The binder covers a surface of strands and adjoining loops on a DUF551 domain-containing protein from Eikenella, where nonpolar side chains lie among basic ones.

Target sequence: MTPERIEQERNAFEGWFYENICGIQLPLNKSEIGRYCNFYTEDMFTAWCAAKSHAEQSEWISVKDRLPESSKRYLTFSSFYMRIVTAYYSVDRRMWLGVCRTDGITHWQPFPAPPTTNPAA

Starting sequence of the 63-residue helical minibinder: QNILREYDFDELVAFFRRELGITRAQTRDAARDYDSGDIKDPEEYEVYDMMFNNFREYVRRNQ

Backbone model:
Amino acid sequence: MTPERIEQERNAFEGWFYENICGIQLPLNKSEIGRYCNFYTEDMFTAWCAAKSHAEQSEWISVKDRLPESSKRYLTFSSFYMRIVTAYYSVDRRMWLGVCRTDGITHWQPFPAPPTTNPAA
Amino acid sequence: QNILREYDFDELVAFFRRELGITRAQTRDAARDYDSGDIKDPEEYEVYDMMFNNFREYVRRNQ
Repeated sequence: MTPERIEQERNAFEGWFYENICGIQLPLNKSEIGRYCNFYTEDMFTAWCAAKSHAEQSEWISVKDRLPESSKRYLTFSSFYMRIVTAYYSVDRRMWLGVCRTDGITHWQPFPAPPTTNPAA
Repeated sequence: QNILREYDFDELVAFFRRELGITRAQTRDAARDYDSGDIKDPEEYEVYDMMFNNFREYVRRNQ
């Protein structure tokens, strides 16, 4: 996680911590070196960043390593477009299908599970 | 469906190569299966339907 990103996360964490944990500024005060003076606050911020870093480690699967075993739509990364696109993988045909350049797909992953709090579920 | 009878196959191949990056053989197999209705999975059929409708629209716009 880059220093710039760490400071973005710090702003988000402090807003959350103020509203949900302390409701006052004192636990958010920092030393001259930029660490929280309160050790519990510092530990919570460390855990916040670790959780965000783990969440960002989406498991992208390289098409060179393996291909999907089920015929359905996947999240894919296209090196042709340099972005994420949805594409269908046909196991029977061993090819990606879609309405755009699918020959540039380098990585894929399953769609995330839908929210469990959805009333339809 | 009558893609192979209603449209120029060389034009279809060029369109699919340019827009999708697939080969002439893959285009022939896809068109044959789409025209015959030999695509069992409804989600897979929907993808083929979108691919061929984009081609139809391309032809209509570039008469």

All structures and binding outcomes here are computed, and none has been tested by experiment. Each design makes substitutions in the parent sequence, meaning the best binder so far. Residues numbered above 63 belong to the target.

The first design combines I22V, in a loop, with E43D, in helix 3, and predicted binding is weaker. Both substitutions shorten a side chain while preserving its character. Neither this design nor the starting binder can be placed reliably on the target, so contacts offer no explanation.

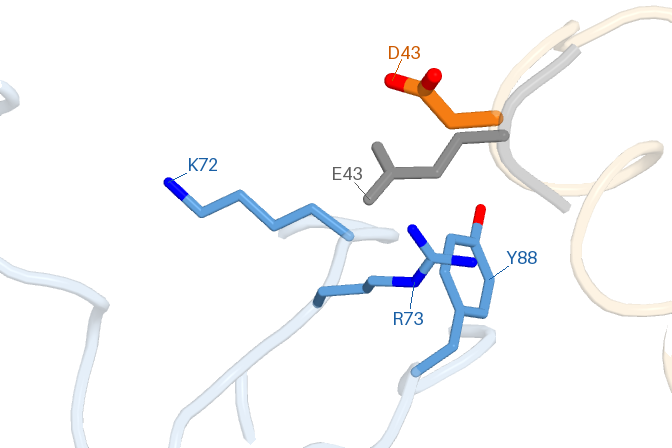
E43D near target Lys72, Arg73 and Tyr88, with the old side chain in gray, the new one in orange and target residues in blue. Only one of the repeated predictions is pictured each time, with dashes for its possible hydrogen bonds; the description keeps to bonds found in a majority of the models.

M51Y, in helix 3, is predicted to weaken binding. A flexible thioether gives way to a rigid ring with a polar tip, but the binder's placement remains too uncertain to say why this is unfavorable.

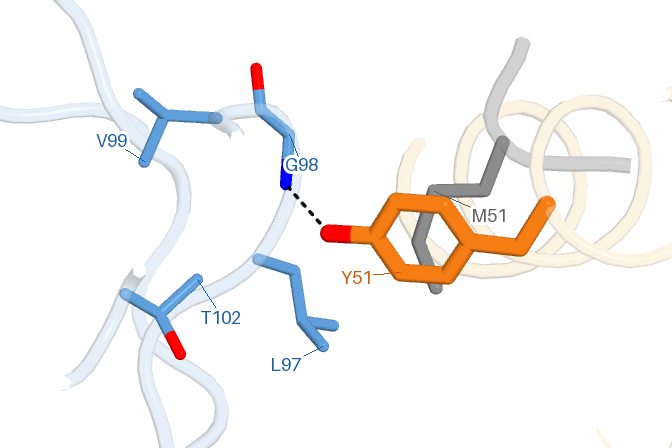
M51Y with target Leu97, Gly98, Val99 and Thr102.

With E44W, also in helix 3, the modelled interaction gets weaker. The substitution removes a negative charge and adds considerable bulk, and again no dependable binding mode emerges.

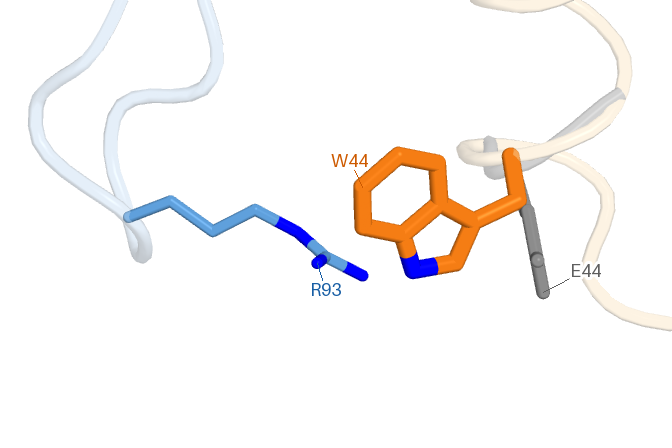
E44W beside target Arg93, with the old binder laid onto the new pose.

When D33E in helix 2 accompanies E43W, computed binding goes down. One acid is lengthened and another becomes aromatic, with no reliable contacts to interpret. The starting binder remains the parent sequence.

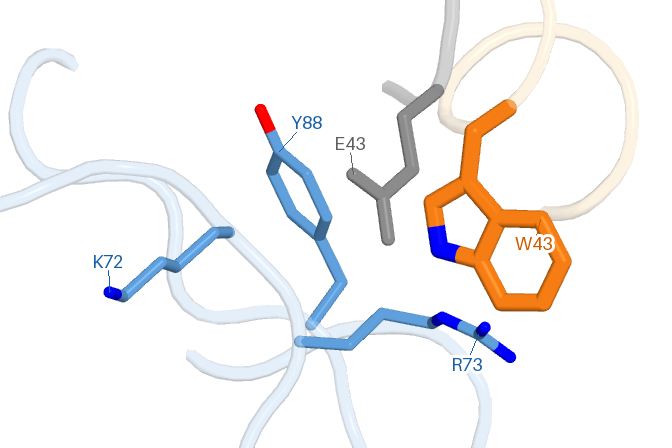
E43W with target Lys72, Arg73 and Tyr88.

Y48W, in helix 3, is predicted to strengthen binding greatly. The binder now takes a well-defined position, with Trp48 resting against target Met95 and Leu97. The indole probably suits this nonpolar patch better than the hydroxyl-bearing ring of tyrosine. This design becomes the parent sequence.

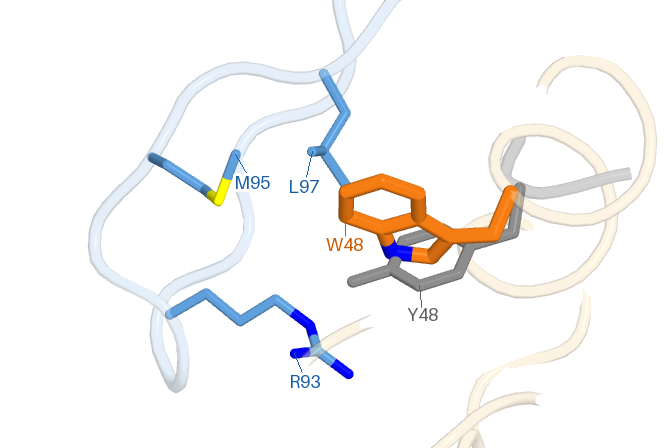
Y48W with target Arg93, Met95 and Leu97.

After D41T and V47P, the modelled interface deteriorates sharply and the defined placement is lost. In the parent sequence, loop residue Asp41 hydrogen-bonds to target Tyr88, while Val47 lies against target Leu97 and Gly98. Proline may distort helix 3, and threonine may fail to reproduce the hydrogen bond, but the two effects cannot be separated.

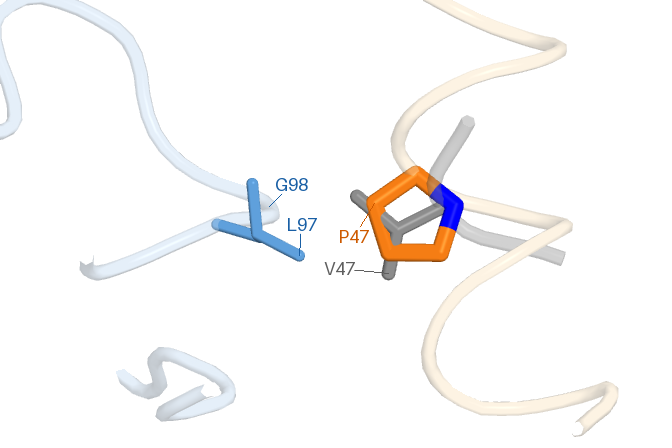
V47P beside target Leu97 and Gly98.

Pairing R18Q in helix 1 with D29Q in helix 2 gives weaker predicted binding. These positions only graze target Arg101 and Arg93, respectively, before and after. Elsewhere, binder Leu20 loses its backbone hydrogen bond with target Thr102 and Met51 leaves Val99, suggesting that removing the charges acts indirectly.

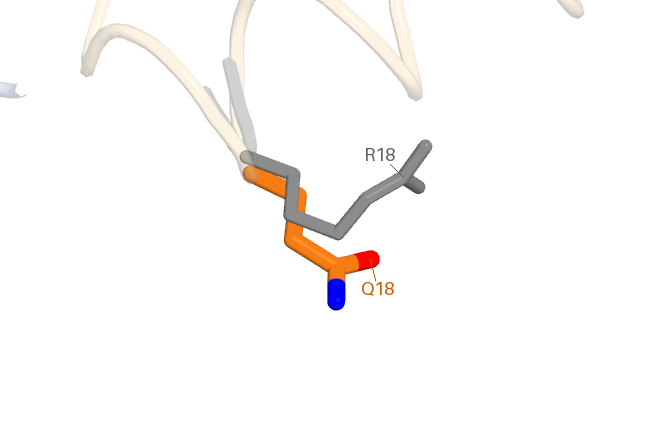
R18Q, with no target residue close enough to be drawn.

With R18K and Q26F, computed binding goes down steeply and the binder no longer docks convincingly. Gln26, in helix 2, sits against target Met95 in the parent sequence, and a rigid phenyl ring may not fit there. The lysine preserves a charge at the edge of the site, but it could also contribute.

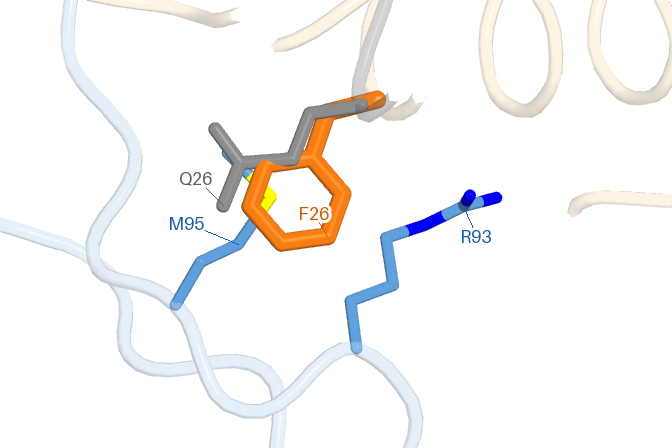
Q26F with target Arg93 and Met95.

L20F in helix 1 and A30L in helix 2 together improve the modelled interface. Phe20 keeps leucine's contacts with target Val99 and Cys100 and the backbone pairing with Thr102, and its backbone makes a further hydrogen bond to that threonine. Where alanine hardly reaches target Arg93, Leu30 presses against both Arg93 and Leu97. The larger side chains plausibly cover nonpolar surface better, although Trp48 leaves target Met95, and Met50 and Met51 leave Val99. Both substitutions are carried forward, with their separate contributions unknown.

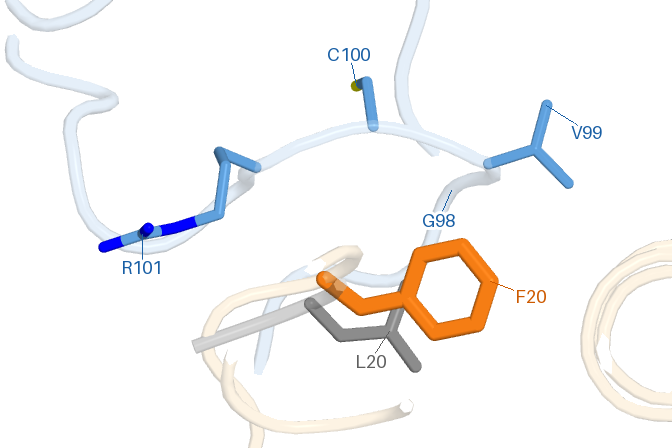
L20F with target Gly98, Val99, Cys100 and Arg101.

L30R makes predicted binding much weaker. Leucine's packing against target Arg93 and Leu97 gives way to an uncertain placement of the whole binder. A positive charge is probably ill suited to a site between another arginine and a nonpolar side chain.

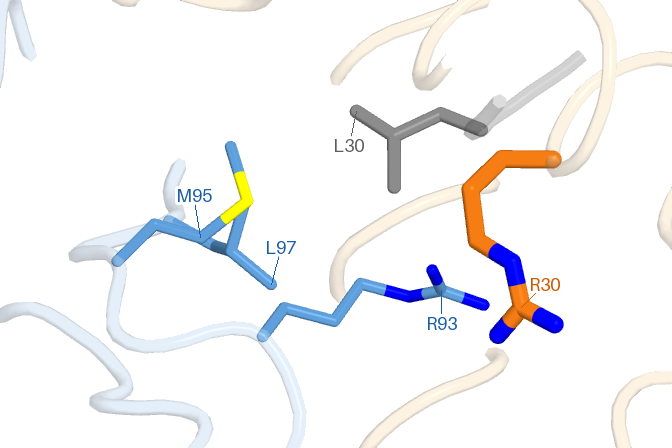
L30R with target Arg93, Met95 and Leu97.

In the design carrying R18K and D33A, the modelled interaction gets far weaker. Alanine cannot maintain the salt bridge from Asp33 to target Arg93, a likely cause. Lys18 skims target Arg101 as arginine does, but binder Glu19 loses its backbone hydrogen bond with Arg101 and Phe20 leaves Cys100, so the helix 1 substitution may matter too. Renewed contact between Met50 and target Val99 does not compensate.

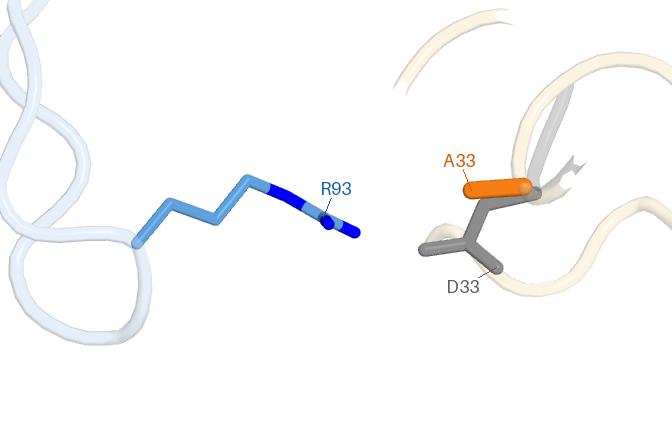
D33A beside target Arg93.

I22T together with W48L is predicted to strengthen binding. Thr22 largely gives up isoleucine's contact with target Met95, and Leu48 keeps Leu97 while losing tryptophan's contact with Arg93. These losses do not explain the gain, although a compact leucine may fit more easily now that Leu30 occupies the same patch. Both substitutions enter the parent sequence.

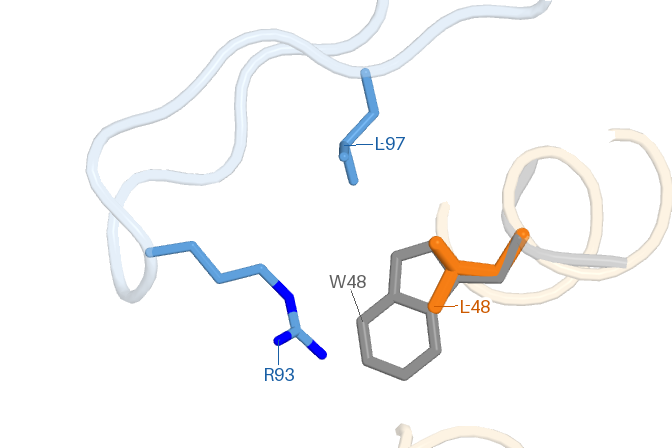
W48L with target Arg93 and Leu97.

F20M and E44M cause the modelled interface to deteriorate markedly. Met20 retains target Val99 and the backbone pairing with Thr102, but loses Cys100 and the additional hydrogen bond. Met44 still lies against target Tyr88 and Leu97, but only packs against Arg93, where glutamate forms a salt bridge. Elsewhere, Glu43 gains a hydrogen bond to the target Arg73 backbone, and Met51 replaces Leu48 on Leu97. The missing ring, the missing charge or both may be responsible.

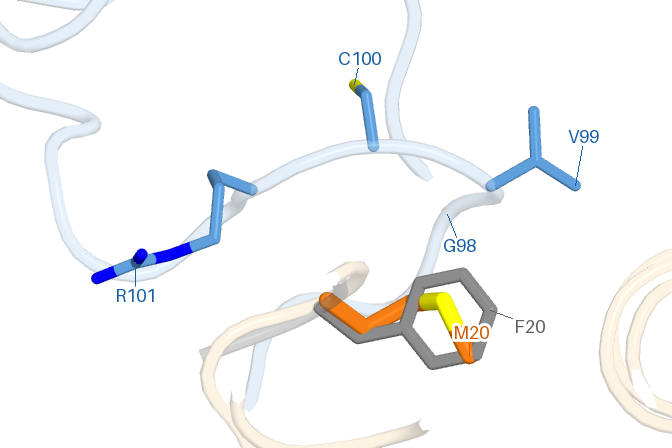
F20M with target Gly98, Val99, Cys100 and Arg101.

L30R is next made in the parent sequence containing Thr22 and Leu48, and computed binding falls sharply. With leucine gone from target Arg93 and Leu97, the binder again has no reliable position. The smaller residue at position 48 apparently does not make arginine acceptable here.

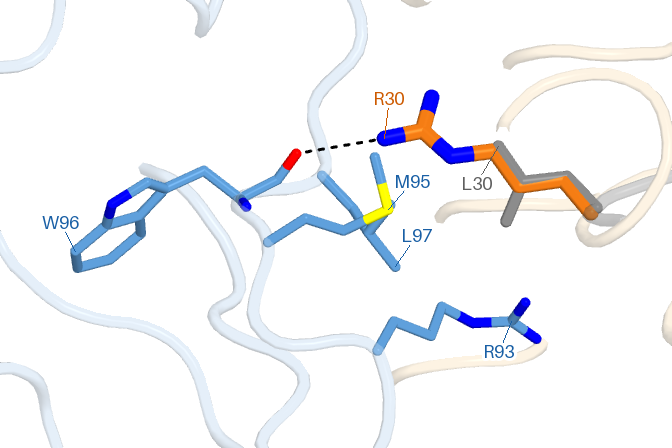
L30R with target Arg93, Met95, Trp96 and Leu97.

F20Y with Q26E leaves predicted binding essentially unchanged. Tyr20 preserves the packing against target Val99 and Cys100 and the backbone pairing with Thr102, though not the additional hydrogen bond. Glu26 meets target Met95 as glutamine does. Both replacements resemble the originals in shape, which may explain the tolerance, and neither is carried forward.

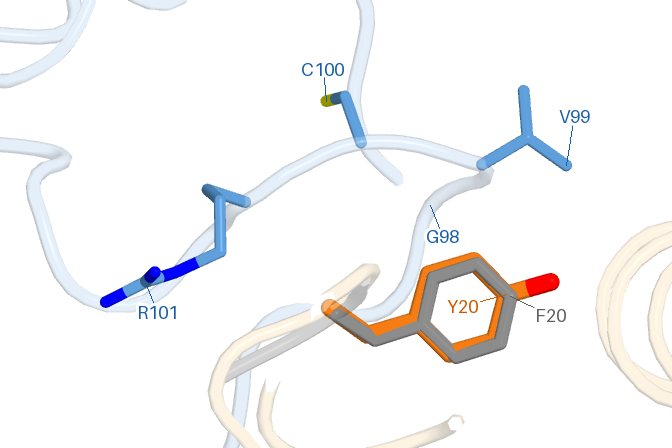
F20Y with target Gly98, Val99, Cys100 and Arg101.

With D29N and E43A, the modelled interaction stays about the same. Position 29 remains at the fringe of target Arg93. Ala43 keeps contact with target Tyr88 but loses glutamate's packing and salt bridge with Arg73. That bridge may be dispensable because binder Glu46 also pairs with Arg73 in the parent sequence, which is retained.

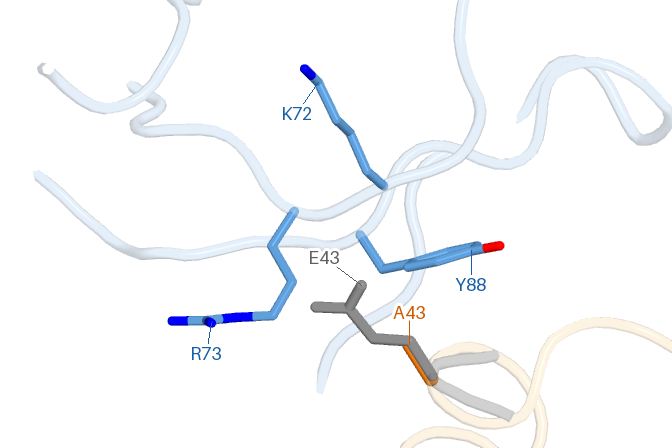
E43A with target Lys72, Arg73 and Tyr88.

Combining F20L and V47L is predicted to weaken binding. Leu20 still meets target Val99 and Cys100 but lacks the additional hydrogen bond to Thr102. Since Tyr20 also lacks that bond, the absent ring is the likelier liability at this position. Leu47 keeps target Tyr88 but loses Leu97, where Met51 again takes over from Leu48, so altered packing of helix 3 could equally be the cause.

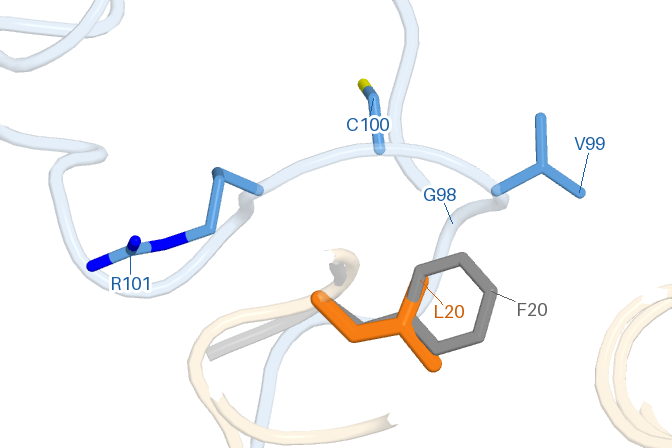
F20L with target Gly98, Val99, Cys100 and Arg101.

The best design overall carries L20F, I22T, A30L and Y48L relative to the start. Its interface is modelled with confidence, and its predicted binding is far stronger.

Final sequence: QNILREYDFDELVAFFRREFGTTRAQTRDLARDYDSGDIKDPEEYEVLDMMFNNFREYVRRNQ

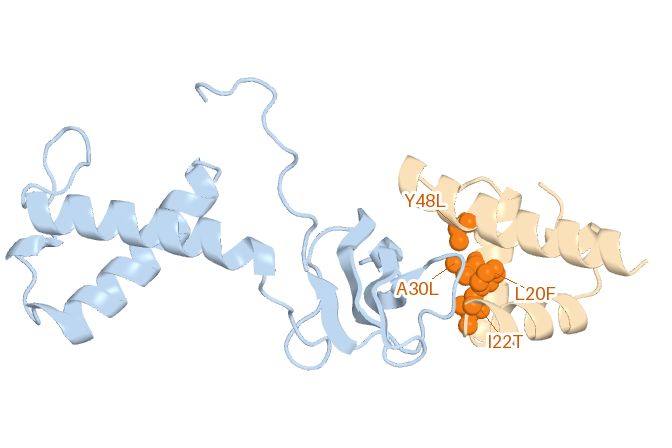
The final complex, with the target in pale blue, the binder in pale orange and side chains that differ from the start as orange spheres.

The predictions favor a binder that covers target Leu97 with nonpolar side chains, here Leu30, Val47 and Leu48. Position 48 accepts tryptophan or leucine, and tryptophan alone is predicted to do far better than tyrosine. At position 20, phenylalanine or tyrosine appears preferable against target Val99 and Cys100, although this position never changes alone. Backbone hydrogen bonds from binder positions 19 and 20 hold the same target loop at Arg101 and Thr102.

Around this center, the models favor acidic binder residues: Asp33 and Glu44 pair with target Arg93, Glu46 pairs with Arg73, and Asp41 hydrogen-bonds to Tyr88. Glutamine or glutamate serves at position 26, and position 43 can tolerate alanine. The clearest thing to avoid is arginine at position 30. Proline at 47, phenylalanine at 26, replacement of Arg18 and removal of the acids that bridge to target Arg93 also accompany weaker predicted binding, though mostly in paired substitutions that leave the individual causes uncertain.